# Tuning a minibinder against a bS18 acetyltransferase

The starting design was a 64-residue minibinder for the [ribosomal protein bS18]-alanine N-acetyltransferase of Vagococcus penaei. All structures and binding outcomes here were computed, with nothing measured in the lab.

Target sequence: MRLAVDLFDLSQSAFLASGSPWTESQFTESFANHQLFYILFYDEQSVVQGYICCQWVLDEAELLLIAVHPELRGQSIASRLIQQAREYLMKQKVIQFYLEVRASNQSAQMVYLKNQFQIVGERKNYYHQPKETAIIMATKLQEE

Starting binder: MKWYRIRFYVIDDDGRRTLLQAMMMRKPDGVEESELEELMLDVLSNIDLENYEIDVEELEEDEE

The predicted pose of the binder on its target:
Amino acid sequence: MRLAVDLFDLSQSAFLASGSPWTESQFTESFANHQLFYILFYDEQSVVQGYICCQWVLDEAELLLIAVHPELRGQSIASRLIQQAREYLMKQKVIQFYLEVRASNQSAQMVYLKNQFQIVGERKNYYHQPKETAIIMATKLQEE
Amino acid sequence: MKWYRIRFYVIDDDGRRTLLQAMMMRKPDGVEESELEELMLDVLSNIDLENYEIDVEELEEDEE
């Protein structure tokens, strides 16, 4: 699957310290998971340079992965992808959109805070290599 | 399962199209297949309004 290779390669670049969170095979398998959706951003050469992958089940959704090529940072592409995912989920009457992020990843946390996510909790020792607390962030998409 | 790929292209002055964004998803409940183009436009919102093309493709040819 060409797209899975492209997403893996992009993720290798975007997650410098740890490399891609998913293997190429996991990207391939994700395209068979009908609970997921992607929004993709391409450059003028039709190469994917940004993506967001979310899982939507019932009235809740989770941001699973988001990546933007380092050379394109500072252009608000991550915020744009987040807002596009929010818009889609709001139209589908989804109530809550949440994510997990490493406590040390303050850059990503700042992006999420700017995009209406709030810290709602944490999970100690959630991440491995190294062990690290996950910060749980969420945004409410609808009034109850 | 109905899985869709919706691709959004910008058209230049020579009529050439450049892929700008895509969405891959199941068709949402209450949205007809004929409405997926409008859904994509709403989600993507800040696109060149005059010169674009949207391609909607159902992805059922493989083991979905």

The binder's second strand lay along a target strand, with L20, A22 and M24 making backbone hydrogen bonds to target Y42, L40 and Y38. Its first helix rested against target Q84, Y88 and K91, and its D42 formed a salt bridge with K91. Each step changed one binder residue in the working design, meaning the best one so far.

## Step 1: D62E

D62, in the binder's tail, had no steady target contact. Lengthening it to glutamate left predicted binding about where it was. E62 found no partner either, and the change was not kept.

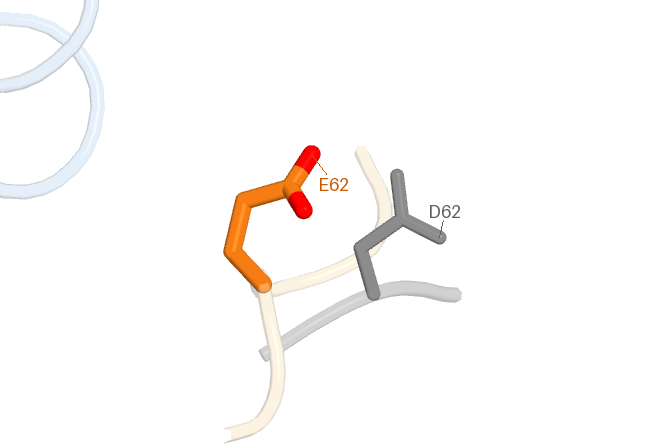
D62E, with the old side chain gray and the new one orange; target residues, blue in these close-ups, are too distant to appear. The close-ups each come from a single predicted structure, whose polar contacts are dashed; the text goes by what most predictions agree on, which may be fewer bonds.

## Step 2: P28W

P28, in a binder loop, packed against target Y88 and Q92. With tryptophan there, predicted binding was lower. W28 made no steady contact, so the larger ring apparently replaced nothing that proline had supplied.

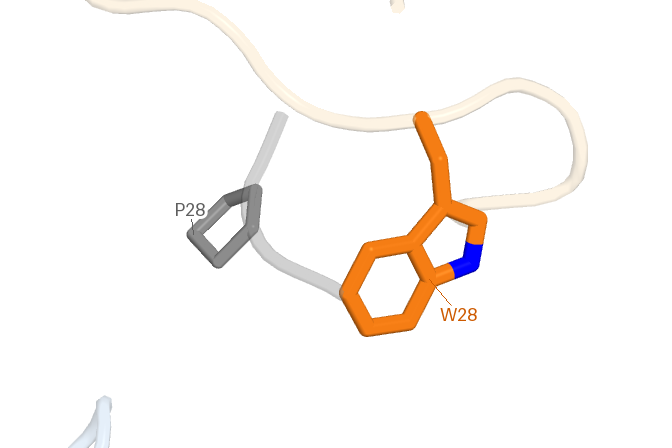
P28W, with the old binder overlaid on the new pose and no target residue near enough to draw.

## Step 3: P28T

The same proline, still against target Y88 and Q92, became threonine. The variant was predicted to bind far worse than the working design and could not be placed with confidence. Since both large and small replacements lost ground, proline's rigid backbone may have helped shape this loop. P28 stayed.

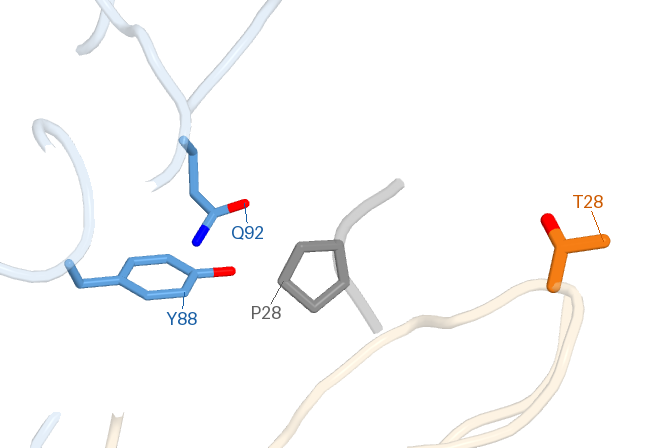
P28T overlaid on the earlier design's pose, beside target Y88 and Q92.

## Step 4: M23L

M23, on the binder's second strand, touched target F37, I39 and Y88. When leucine went in, predicted affinity rose, and this became the working design. L23 touched only Y88, while binder W3 gained a hydrogen bond to target H34 and binder E61 packed against that histidine. Leucine is less flexible than methionine and may have seated the strand better in this hydrophobic patch, though its own contacts don't explain the gain.

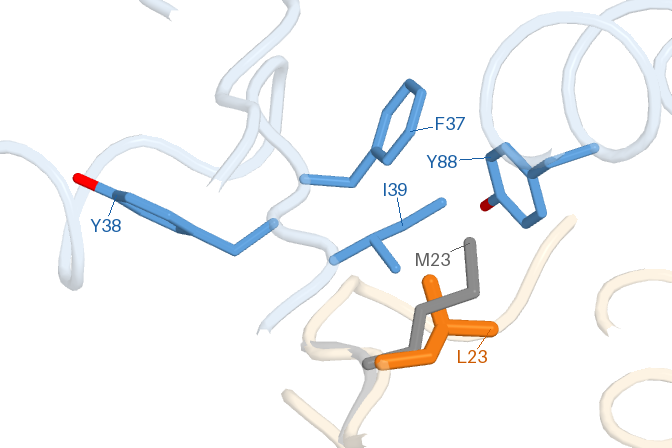
M23L among target F37, Y38, I39 and Y88.

## Step 5: L20R

Binder L20 met the target only through backbone pairing with Y42. Arginine strengthened predicted binding and was carried forward. R20 kept the pairing, added a hydrogen bond to the Y42 backbone and packed against target D43 and E44. Binder L19 also gained a backbone hydrogen bond to target S46. A long, positive hydrogen-bond donor plausibly suited this acidic loop, although no salt bridge appeared.

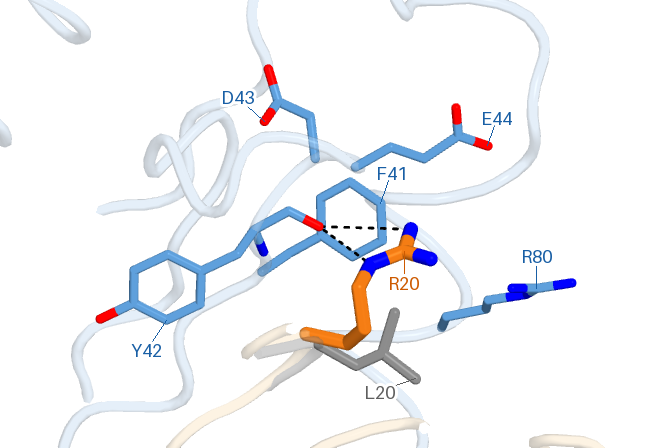
L20R with target F41, Y42, D43, E44 and R80.

## Step 6: A22L

A22, midway along the binder's pairing strand, both hydrogen-bonded to and packed against target L40. For leucine, computed binding was lower. The backbone bond survived, but L22 packed against target I39 and the binder took a different pose, suggesting too little room in the original one.

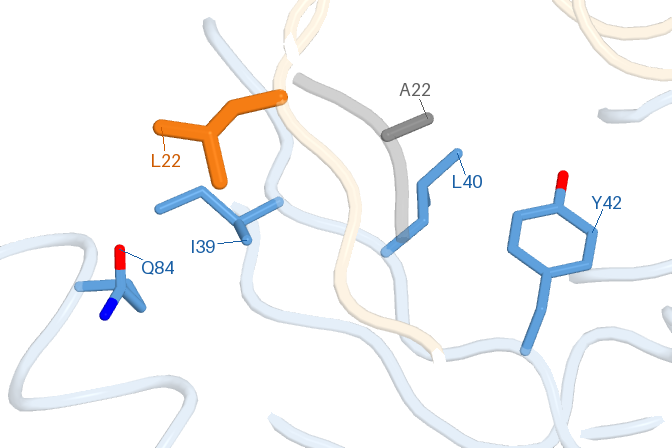
A22L with target I39, L40, Y42 and Q84.

## Step 7: A22M

Next, methionine replaced that alanine against target L40. This variant was also expected to bind worse than the working design. M22 kept the backbone bond but touched target Y88 in a shifted pose, and binder W3 and P28 lost their packing on target H34 and Y88, respectively. Even a flexible side chain seemed too long, so alanine remained.

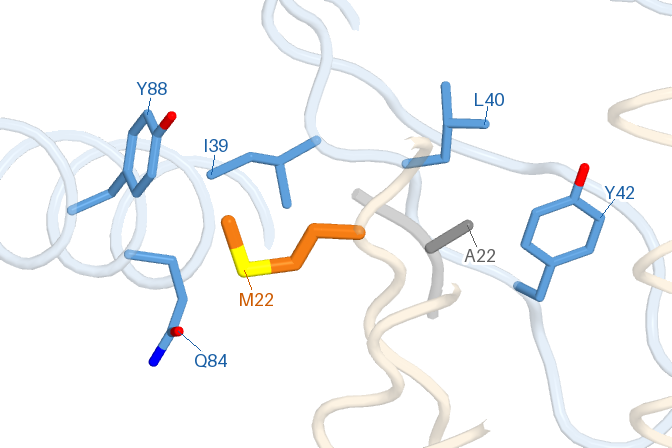
A22M with target I39, L40, Y42, Q84 and Y88.

## Step 8: R20I

Binder R20 was bonded to the target's Y42 backbone and lay against D43 and E44. With isoleucine in its place, predicted affinity fell. I20 retained only the strand pairing, and the bond from binder L19 to target S46 disappeared. A new hydrogen bond from binder Q21 to target R80 apparently did not compensate.

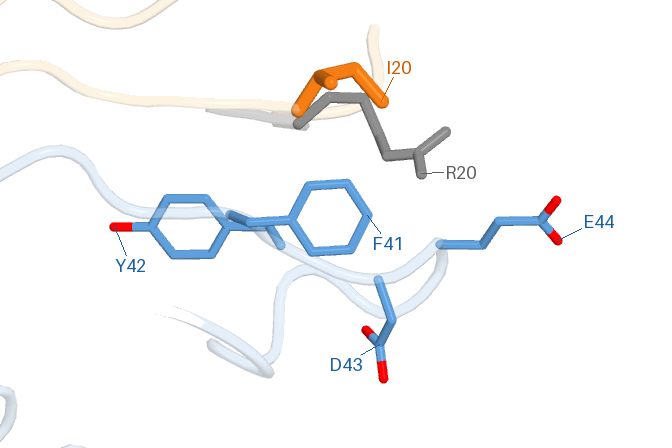
R20I beside target F41, Y42, D43 and E44.

## Step 9: R20W

The same arginine, with its contacts to target Y42, D43 and E44, became tryptophan. That weakened predicted binding. Like leucine and isoleucine, W20 made only the backbone pairing. Size alone therefore seemed an unlikely source of arginine's advantage, and R20 stayed.

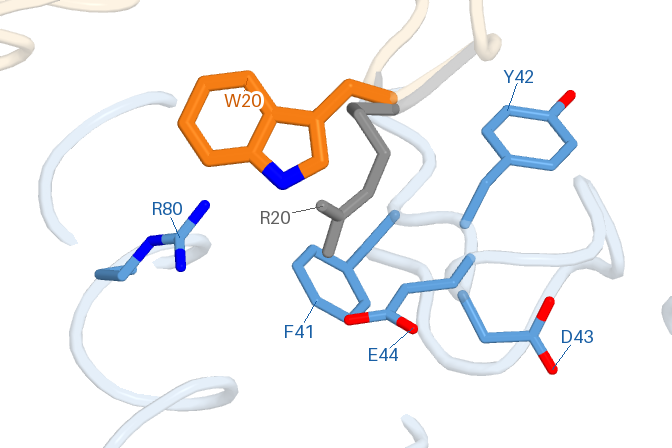
R20W with target F41, Y42, D43, E44 and R80.

## Step 10: A22V

Binder A22, paired with and packed against target L40, was changed to valine. Predicted binding was roughly steady, and alanine was retained. V22 preserved both interactions and also touched target Y42. This compact, strand-friendly residue seemed to fit where longer ones had not, but without a clear benefit.

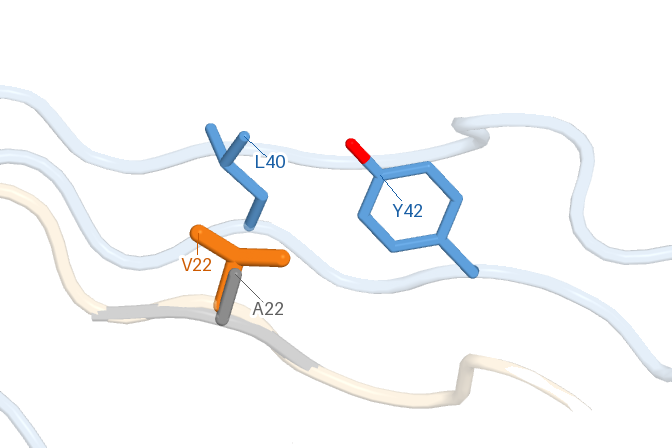
A22V against target L40 and Y42.

## Step 11: L23Y

Binder L23, which packed against target Y88, became tyrosine. The prediction was far worse than for the working design. Y23 touched target I39 instead, and the binder's helix rearranged its contacts: M40 reached target Y88, while V43 left Q84 and met E87 and K91. The bulky ring probably disturbed how strand and helix shared this surface.

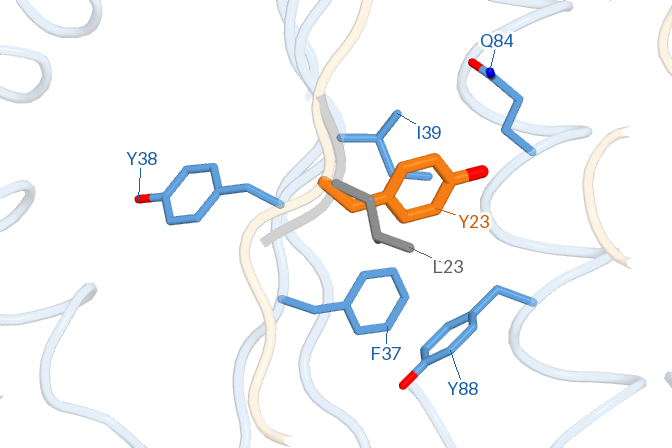
L23Y among target F37, Y38, I39, Q84 and Y88.

## Step 12: L23V

When valine replaced the leucine against target Y88, modelled affinity fell. V23 also touched I39 rather than Y88, while binder M40 and L44 met target Y88 and Q84, respectively. Valine may have been too short to reach Y88. Leucine, ahead of methionine, tyrosine and valine, stayed.

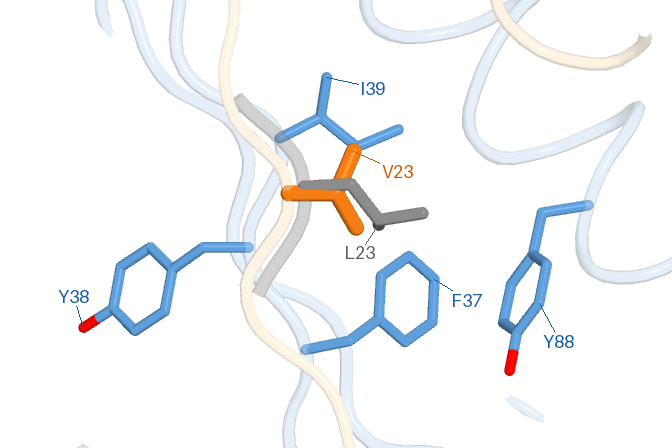
L23V among target F37, Y38, I39 and Y88.

## Step 13: E64L

E64, the binder's last residue, had no steady target contact. Changing it to leucine strengthened predicted binding, giving a new working design. L64 packed against target F31 and made backbone hydrogen bonds with target L3 and A4. The hydrophobic side chain likely anchored the tail so that its backbone could pair.

Elsewhere, binder L23, M24 and I47 gained packing on target I39, L40 and R80, respectively. Binder W3 stopped packing on target H34, and P28 left Y88 and Q92, so those contacts appeared dispensable in this arrangement.

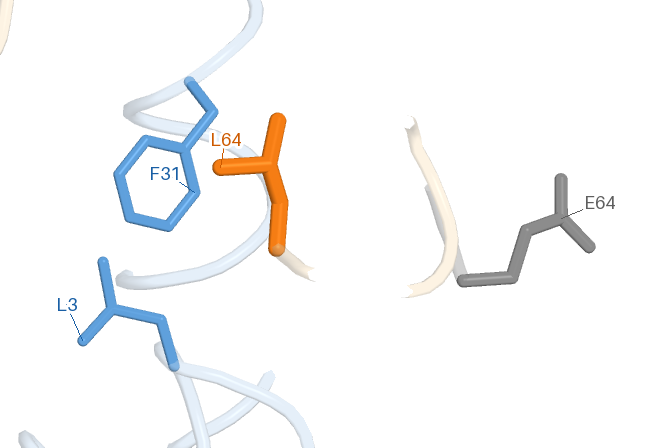
E64L near target L3 and F31, with the old binder overlaid on the new pose.

## Step 14: A22L

Binder A22 now packed against target Y42 as well as L40, still with its backbone bond. For leucine in this setting, predicted binding was far lower, and the change was dropped. L22 kept those contacts, but binder Q21, L23 and R26 lost target F41, Y88 and H34, respectively, while P28 regained Q92. The extra bulk seemed to be accommodated at its neighbors' expense.

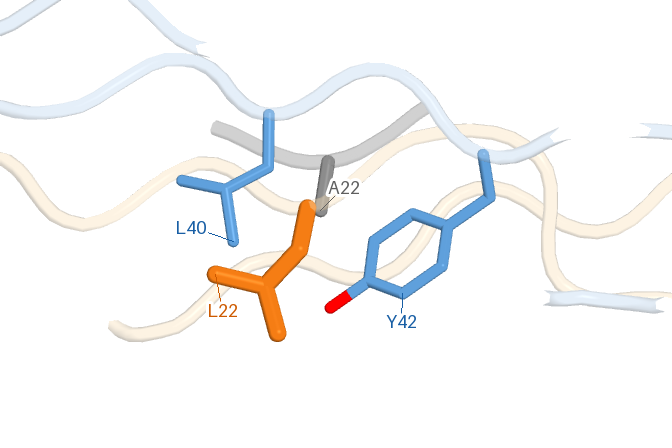
A22L against target L40 and Y42.

## Step 15: M25P

M25, late in the binder's second strand, packed against target F37. With proline, expected binding was far worse than the working design's. The pose shifted and P25 landed by target D43. Binder Q21 paired with target L40, but R20 lost its pairing with Y42, and T18 and L19 lost their links to E44 and S46. Proline lacks a backbone NH and fits strands poorly, which probably upset the alignment. M25 stayed.

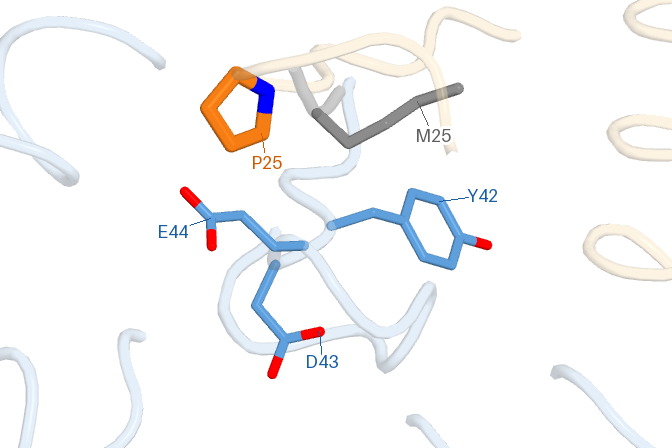
M25P with target Y42, D43 and E44, and the old binder overlaid on the new pose.

## Step 16: Q21A

Binder Q21, on the pairing strand, hydrogen-bonded to target Q84 and the L40 backbone and packed against F41. When it was trimmed to alanine, predicted affinity fell, so glutamine was kept. A21 only grazed target L40 and Y42. Binder M24 and I47 lost packing on target L40 and R80, and L64 lost its backbone bond to L3. Glutamine's amide had likely helped position the binder by linking the target's strand and helix.

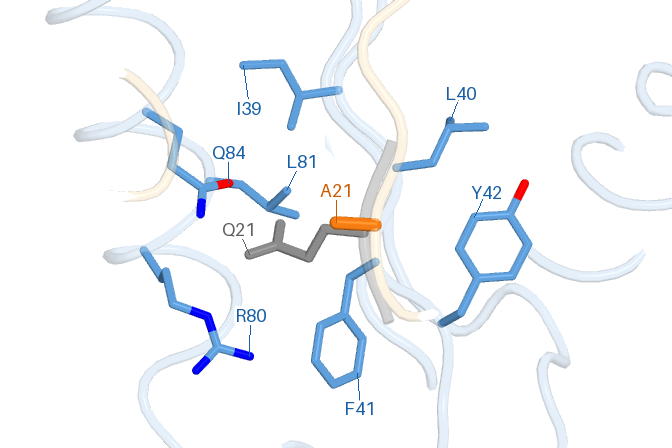
Q21A with target I39, L40, F41, Y42, R80, L81 and Q84.

## Step 17: Y9D

Y9, on the binder's first strand, had no steady target contact. Aspartate there greatly weakened predicted binding and was not kept. D9 made no contact either. Binder R20 gained hydrogen bonds to target S46 and the E44 backbone, but T18 lost E44, and L19 lost Y42 and S46. The effect looked indirect: aspartate is a poor strand former and may have unsettled the binder's own sheet.

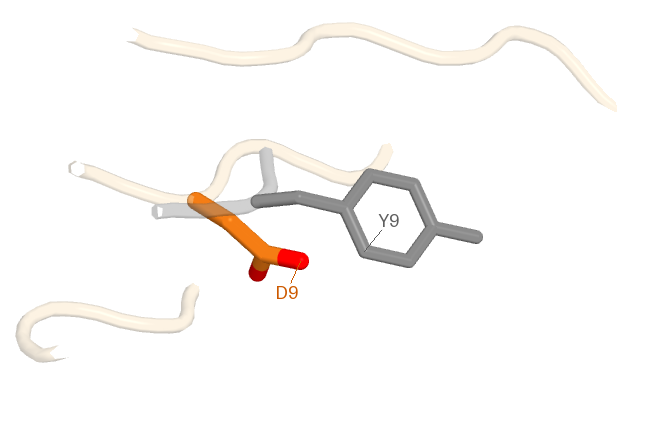
Y9D, with no target residue close enough to draw.

## The final design

The best design combined M23L, L20R and E64L. It was predicted to bind far better than the start, with a confidently modelled interface.

Final binder: MKWYRIRFYVIDDDGRRTLRQALMMRKPDGVEESELEELMLDVLSNIDLENYEIDVEELEEDEL

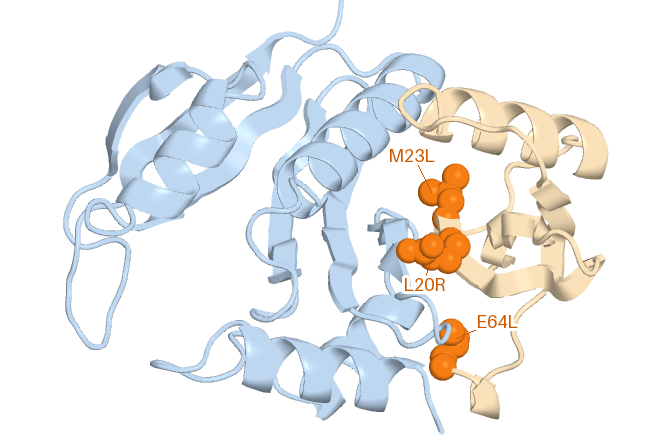
The final complex, with the target pale blue, the binder pale orange and the changed side chains as orange spheres.

## What this target wants

The predictions favor a binder strand paired with target Y38, L40 and Y42. Along it, they favor arginine at binder position 20 by the acidic loop, glutamine at 21 reaching target Q84, a small residue such as alanine or valine at 22, and leucine at 23 against target I39 and Y88. Leucine at binder position 64 adds a predicted anchor on target F31, with the tail's backbone bonded to L3 and A4. Binder L39, D42 and V43 covered the target helix around Q84, Y88 and K91, although they were never varied.

The predictions argue against hydrophobic residues at binder position 20, long side chains at 22, tyrosine or valine at 23, and trimming Q21. They also favor leaving alone residues that may support the binder's shape, avoiding proline at 25, aspartate at 9, and tryptophan or threonine in place of P28.